We begin with a nanobody of 125 residues, modelled against a bacterial polymer-forming cytoskeletal protein.

Here is the target: MSMSPEEKKPVTETSLTKALSRLGQNLIIDGTISGSDDLELAGNFSGKIDLPLHDLSIQKTARVKAEIKAKNVFIHGELDGKLQAERVVIGETGRFSGELIASKVSIQNGARFKGQIKISKDYQP

And here is the starting design: EVQLLESGGGEVQPGGSLRLSCAASGFTFSSSVMSWYRQAPGKQREWVSTITKGGTAFYAESVKGRFTISRDNAKNTLYLQMSSLRAEDTAVYYCAKSPDNDVYIGDEAGDYAYWGQGTLVTVKP

Folding the sequences together gives this model.
């Protein structure tokens, strides 16, 4: 009886299911979020968010005062603070105030923006 | 059909000034988001400045304080006033129209769908 263990080629990175955390609209959080999930945030948050390789979505109901570093940031609610990202989208319902550093920014029609935008090609997670 | 025609390029000494114009037709200019891009020899096209329909302006760090974007909706014309010109400002300058009313800011020209033919600015060594 022989087993024929053919070593299979390593699976190259072809598709990954990214983990997603969701914080609901009735939460009030003061603190620091860090880790390796994508995050949907619908509640009130104050503090720091450090998700440098992952996406952050600030939902329509959210009110956020924070320093944020994330890869892609989608703003549909209120954000006041300092944002460093590779890409930022301020959606139709989004309101941003503060400083924004990103490689590219889109501001959808209907969005509100106050403050400074700095375009930097050097996003470092 | 959307048409954009840049003019005003030429040769200038270091420290000099030029005013670029972009004549627009084929769309409602007063409702548009308009941008200037530039492309130096051997380099990718680079974002320079964007102006919203309401007149809010954004600038790349490399030109902030030296360049001023403006619009004249009665003449369907976008302007770029350039001052304190340097050798690194040598490029073909392109007028661009956002395909929607959204604002696109950054180093990737792929989010814009409508471009002029360009006008050459040469800053002498």
């Amino acid at each position: 009886m022989s087993m024929s263990p053919e070593e299979k080629k390593p699976v190259t990175e072809t598709s990954l299911t990214k983990a997603l955390s969701r914080l609901g609209q009735n939460l009030i959080i003061d603190g620091t979020i860090s880790g390796s999930d994508d995050l949907e945030l619908a509640g009130n948050f104050s503090g720091k968010i450090d998700l440098p390789l992952h996406d952050l979505s600030i939902q329509k109901t959210a009110r956020v005062k924070a320093e944020i570093k994330a890869k892609n940031v989608f703003i549909h609610g209120e954000l006041d603070g300092k944002l460093q990202a590779e890409r930022v989208v301020i959606g139709e319902t989004g309101r941003f105030s503060g400083e924004l550093i990103a490689s590219k920014v889109s501001i959808q029609n209907g969005a509100r923006f106050k403050g400074q935008i700095k375009i930097s090609k050097d996003y470092q997670p | 059909e959307v048409q954009l025609l840049e003019s005003g390029g030429g040769e200038v000494q270091p420290g000099g000034s030029l005013r670029l114009s972009c004549a627009a037709s084929g769309f409602t200019f007063s409702s548009s988001v308009m941008s200037w891009y530039r492309q130096a020899p051997g380099k990718q096209r680079e974002w320079v400045s964007t102006i919203t329909k309401g007149g809010t302006a954004f600038y790349a760090e490399s030109v902030k304080g030296r360049f001023t974007i403006s619009r004249d909706n009665a003449k369907n014309t976008l302007y770029l006033q350039m001052s304190s010109l340097r050798a690194e400002d040598t490029a073909v300058y392109y007028c661009a129209k956002s395909p929607d009313n959204d604002v696109y800011i950054g180093d990737e020209a792929g989010d814009y769908a409508y471009w002029g033919q360009g006008t050459l600015v040469t800053v002498k060594p």

Nothing here was measured: the structures and the effects on binding are all computed predictions. Numbering runs sequentially along each chain, not by an antibody scheme, and residues belong to the binder unless I call them the target's.

The nanobody lays its CDR3 loop along a target strand. V103 and I105 form backbone hydrogen bonds with target I107 and V105, and rest against target I107 and I119, respectively. Between them, Y104 meets target S106. At one end, N101 and D102 reach the target loop at Q108 and N109. At the other, D107 touches target K121 and E108 forms a salt bridge with target K104.

Outside CDR3, F58 of CDR2 lies against target F113 and I117. In the framework, W47 meets target I119 and K64 hydrogen-bonds to target Q116. This design is our first lead, and each step starts from the current lead.

## Step 1: G106Y/E108T

With G106Y/E108T, the binder likely ranks below the current lead. G106 only brushed the target, whereas the tyrosine leans on target K104. But T108 gives up the salt bridge to that lysine, and F58 leaves target I117. Losing the charge pair may be the cost, though we cannot separate the two changes.

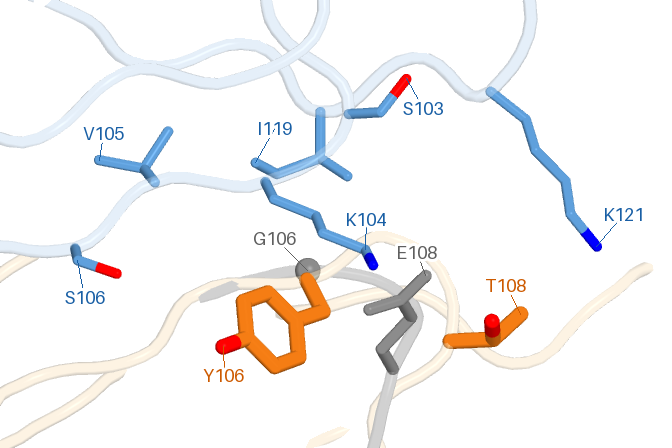
G106Y/E108T near target K104, S106 and I119, with old side chains in gray, new ones in orange and target residues in blue. These views use one predicted model apiece and draw its polar contacts as dashes; the text follows the consensus of the predictions, so the two can differ.

## Step 2: V103F

For V103F, the prediction is a far looser binder. The valine sat against target I107 within the backbone pairing, and with phenylalanine the binder can no longer be placed reliably. Perhaps the ring is too bulky here, but we have no dependable contacts to check.

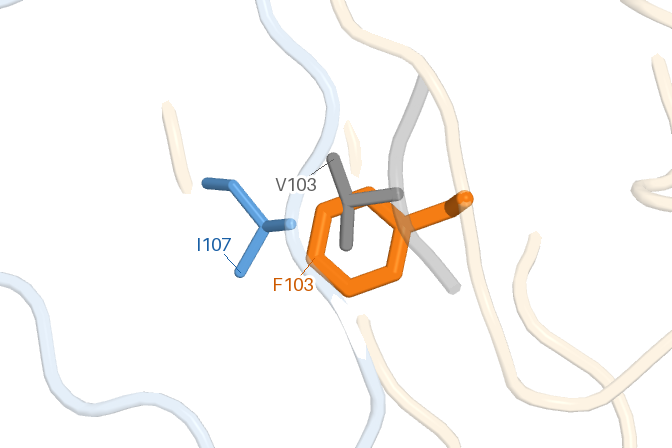
V103F beside target I107.

## Step 3: N101G/D102G

Against the target, N101G/D102G makes for a worse predicted binder. N101 touched target N109, while D102 lay against target Q108 and hydrogen-bonded to the backbone of target N109. The glycines only graze this region. Two in a row may also leave CDR3 too flexible, and neither can be blamed alone.

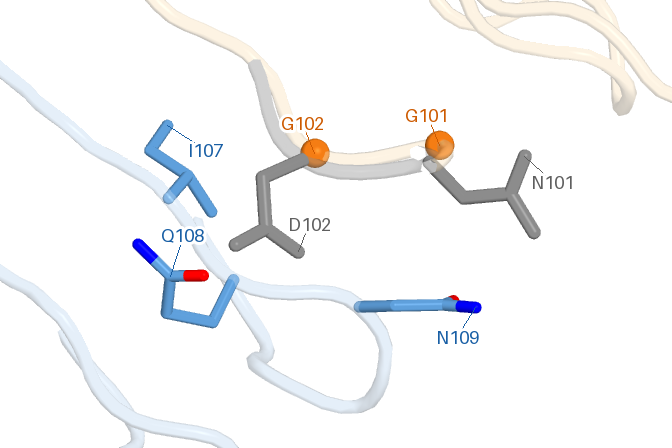
N101G/D102G beside target I107, Q108 and N109.

## Step 4: I105L

The sequence containing I105L is predicted to bind more tightly. Leucine keeps the backbone bond to target V105 and the contact with target I119, and adds packing against target V105 and I117. It branches farther from the backbone than isoleucine, which seems to suit this hydrophobic patch. Although F58 loses target F113 and D107 loses target K121, we carry I105L forward.

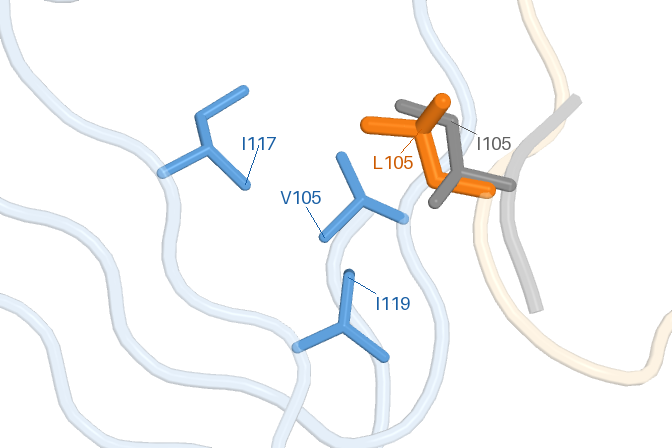
I105L among target V105, I117 and I119, with the old binder laid onto the new pose.

## Step 5: F58L/D100Q

Once F58L/D100Q is made, the binder is expected to grip far more loosely than the current lead. F58 rested on target I117, a contact the smaller leucine does not hold. Position 100, in CDR3, has no lasting contact either way. That points toward the lost ring, without isolating it.

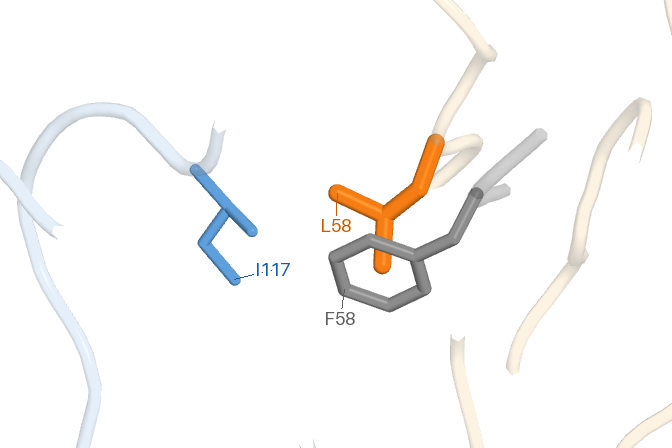
F58L beside target I117.

## Step 6: A113D

A113D seems to leave predicted affinity intact. Neither alanine nor aspartate engages the target consistently from this CDR3 position, so the new charge has no evident partner. The current lead stays.

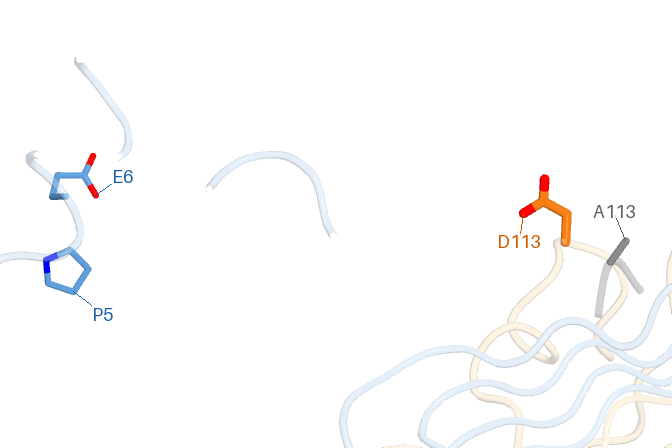
A113D with target P5 and E6.

## Step 7: L105F/A113K

With L105F/A113K, the model puts the binder far below the current lead. L105 nestled among target V105, I117 and I119, while A113 had no stable partner. The variant finds no trustworthy position on the target. A ring may overfill the patch, though the added positive charge could also matter.

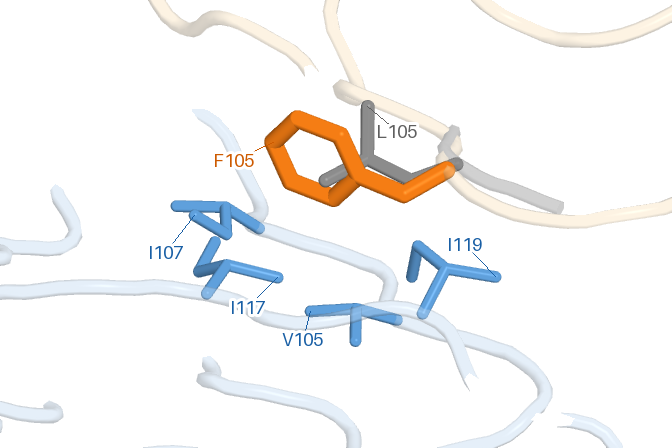
L105F among target V105, I107, I117 and I119.

## Step 8: Y114L

For Y114L, predicted binding is on par with the current lead. This residue, at the end of CDR3, makes no sustained contact as tyrosine or leucine, so the interface apparently does not need its ring. We keep the tyrosine.

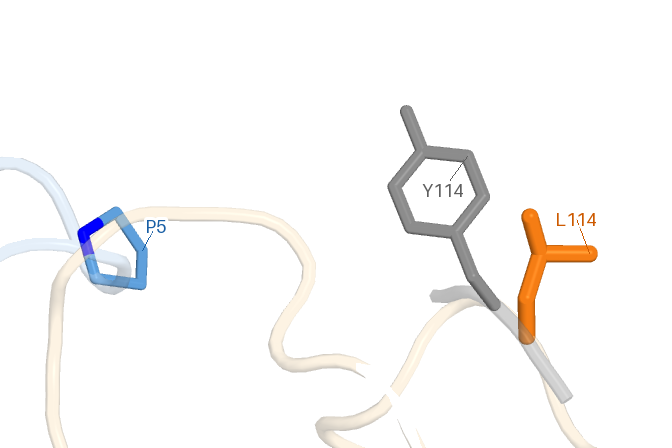
Y114L with target P5.

## Step 9: E108D/A113D

E108D/A113D makes for a better predicted binder. E108 lay against target K104; the shorter aspartate only brushes it, and the pose shifts. Position 113 still has no steady partner. Since A113D alone made little difference, E108D or the combination is probably responsible, but the contacts do not explain the gain. Both changes go forward.

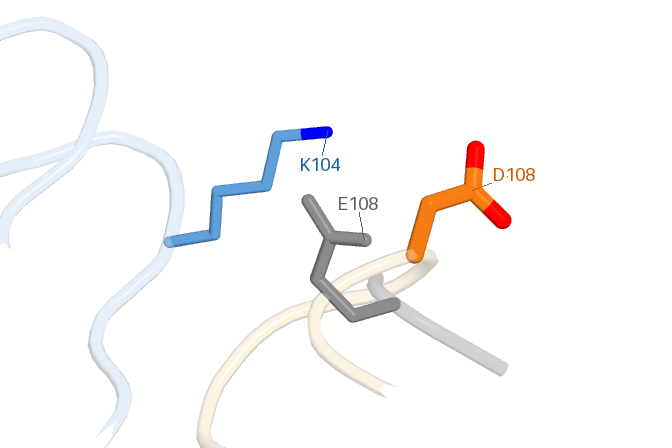
E108D beside target K104, with the old binder laid onto the new pose.

## Step 10: D102E/D113S

The sequence containing D102E/D113S binds about as tightly in the model. E102 stays against target Q108 but loses the hydrogen bond to target N109, and position 113 remains unengaged. Elsewhere, D108 settles against target K104 and D111 forms a salt bridge with it. Gains and losses may cancel, and we keep neither change.

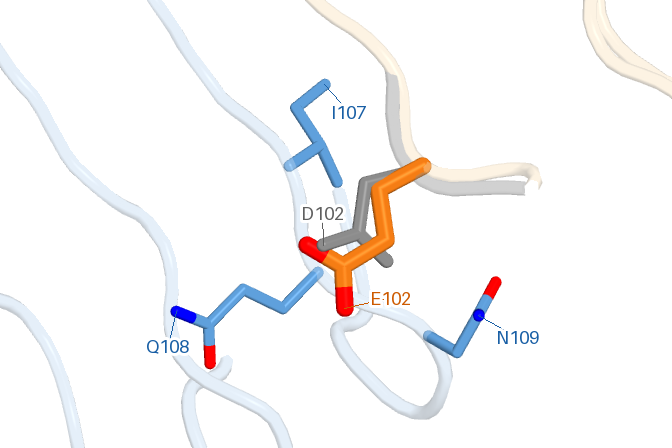
D102E beside target I107, Q108 and N109.

## Step 11: L105I

Once L105I is made, the predicted grip is looser than the current lead's. Isoleucine retains the backbone bond and still meets target I117 and I119, but no longer packs against target V105. F58 regains target F113 and D111 pairs with target K104, evidently without making up the difference. The comparison favors leucine in both directions, so it stays.

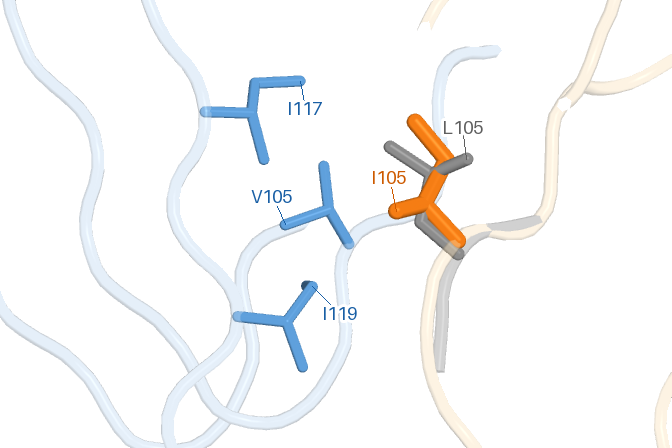
L105I among target V105, I117 and I119.

## Step 12: F58G/D113P

F58G/D113P seems to diminish predicted affinity sharply, and no reliable arrangement of the complex emerges. Glycine removes the ring that lay on target I117. D113 had no lasting contact, but proline there could distort CDR3. Either change might be responsible.

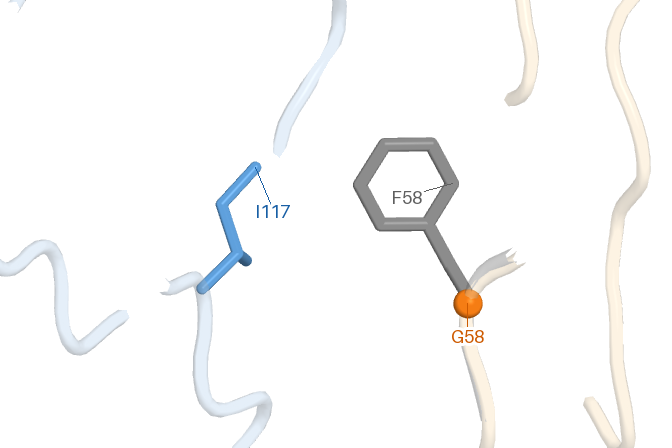
F58G beside target I117, with the variant laid onto the earlier design's pose.

## Step 13: G110S

With G110S, the binder likely ranks above the current lead. This CDR3 glycine had no regular contact, and the serine only grazes target K104. Look at its neighbors, though: D108 now rests against that lysine, and D111 forms a salt bridge with it. Serine is less flexible than glycine and may steady the loop so that the acids face their partner. We carry G110S forward.

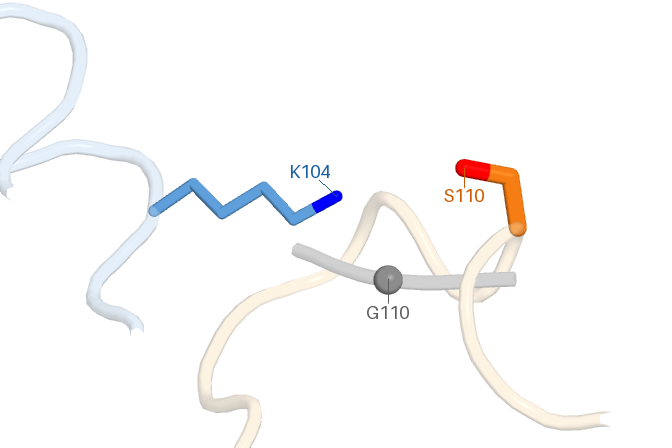
G110S beside target K104, with the old binder laid onto the new pose.

## Step 14: D111M

For D111M, the computed outcome is a looser binder. Methionine is uncharged, so the salt bridge to target K104 goes, and no stable contact replaces it. This suggests that the charge pair contributes, and we keep D111.

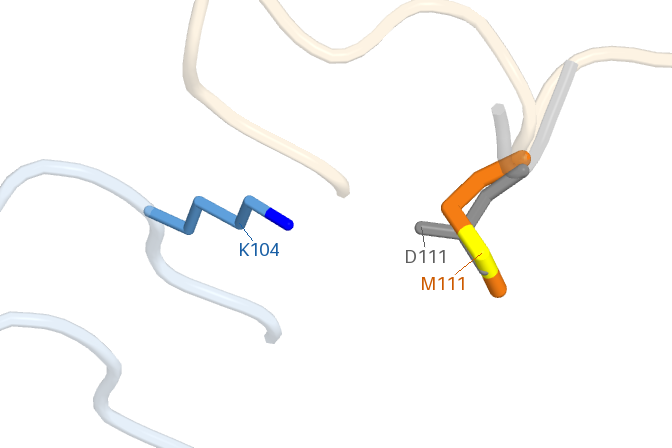
D111M beside target K104.

## Step 15: T52S/D102N

T52S/D102N makes for an essentially unchanged binder in the model. Position 52, in CDR2, holds no contact before or after. N102 does what the aspartate did, touching target Q108 and bonding to the backbone of target N109, so the charge seems dispensable. F58 also picks up target I107, but the current lead stands.

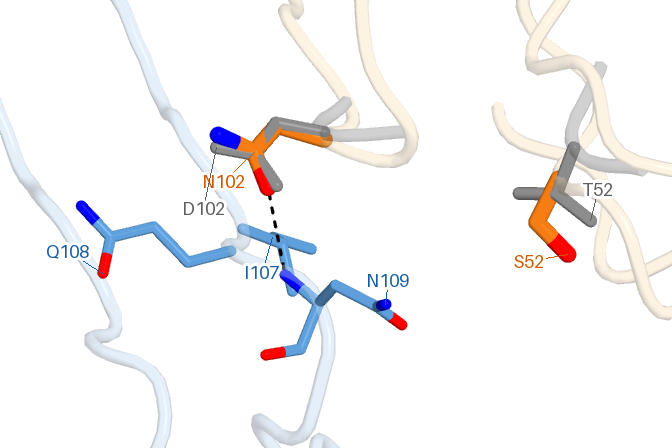
T52S/D102N with target I107, Q108 and N109.

## Step 16: D102G

The sequence containing D102G is predicted to bind with much the same tightness. Glycine only skims the target loop that aspartate held, and V103 loses its packing against target I107. In possible compensation, D100 and N101 gain backbone hydrogen bonds with target N109, and framework E46 forms a salt bridge with target K121. So the loss in step 3 may reflect N101G or the paired glycines, although the lead was different then. We keep D102.

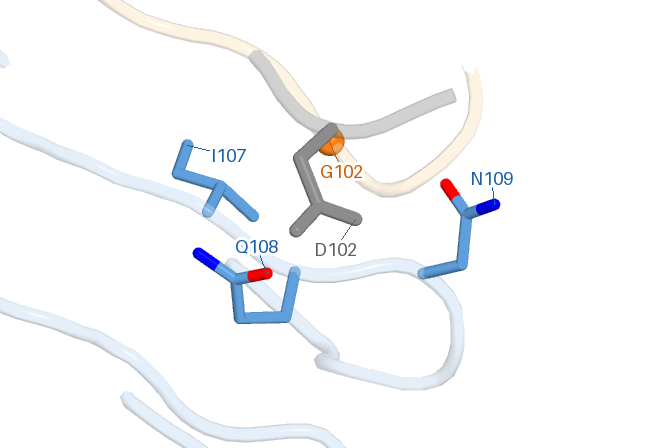
D102G beside target I107, Q108 and N109.

## Step 17: N101S/V103F

Once N101S/V103F is made, the binder is expected to grip far more loosely. S101 gains a contact with target N109 that N101 lacks in the current lead, and F103 keeps both the backbone bond and the packing with target I107. These contacts do not explain the drop, but step 2 casts suspicion on the phenylalanine.

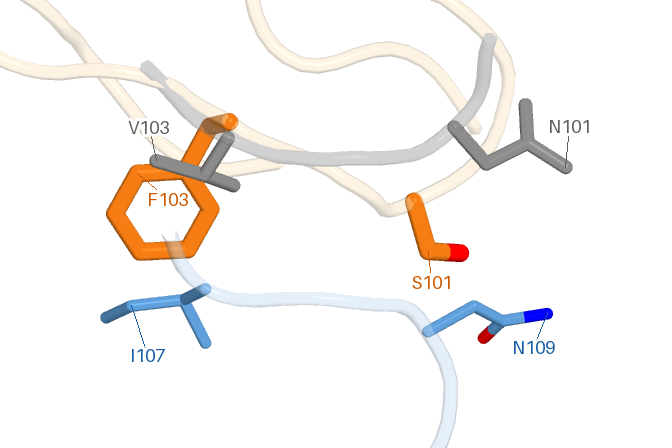
N101S/V103F beside target I107 and N109.

## Step 18: V103L

V103L seems to diminish predicted affinity. Like valine, leucine pairs with the backbone of target I107 and lies against it, so the contacts offer no explanation. Valine is compact and favors strand geometry, which could be why it does better than both leucine and phenylalanine.

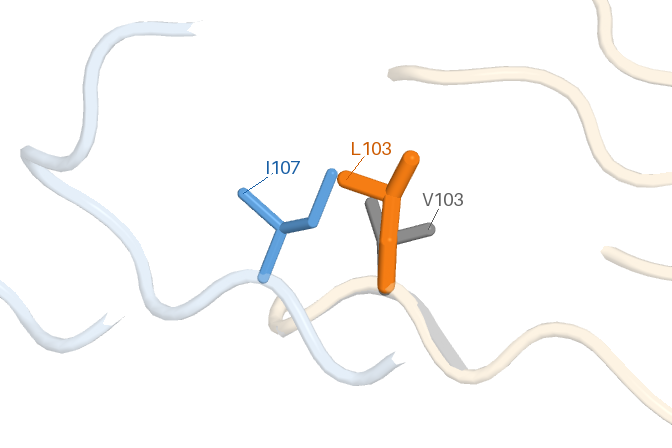
V103L beside target I107.

## What this target wants

The best design carries I105L/E108D/G110S/A113D and is predicted to bind far better than the start.

Here is its sequence: EVQLLESGGGEVQPGGSLRLSCAASGFTFSSSVMSWYRQAPGKQREWVSTITKGGTAFYAESVKGRFTISRDNAKNTLYLQMSSLRAEDTAVYYCAKSPDNDVYLGDDASDYDYWGQGTLVTVKP

Its interface is modelled with confidence. CDR3 still pairs with the target strand, D108 and D111 form salt bridges with target K104, D107 forms one with target K121, and framework E61 touches target K118.

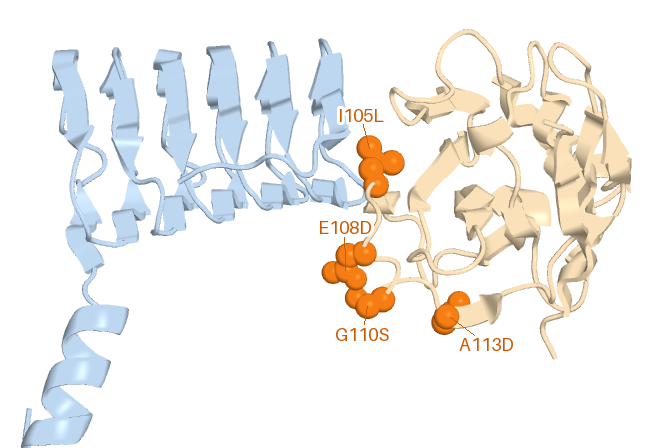
The whole final complex, with the target in pale blue, the binder in pale orange and side chains that differ from the start as orange spheres.

The predictions favor a CDR3 that pairs its backbone with target V105 and I107, with a compact valine at binder position 103 and a leucine at 105 to reach target V105, I117 and I119. They favor keeping the aromatic F58 against target I117, although it was never changed alone. W47 and Y104 also line the interface, but were not varied.

Around target K104 they favor acidic side chains, with aspartate at binder position 111 and probably 108, supported by serine at 110. Binder positions 102 and 114 look tolerant, as does 113 for small residues. What they suggest avoiding is a larger side chain at 103, isoleucine at 105 and loss of the acid at 111. Less certainly, because these came in paired changes, they also disfavor a ring at 105, a smaller residue at 58, an uncharged 108, and glycines at both 101 and 102.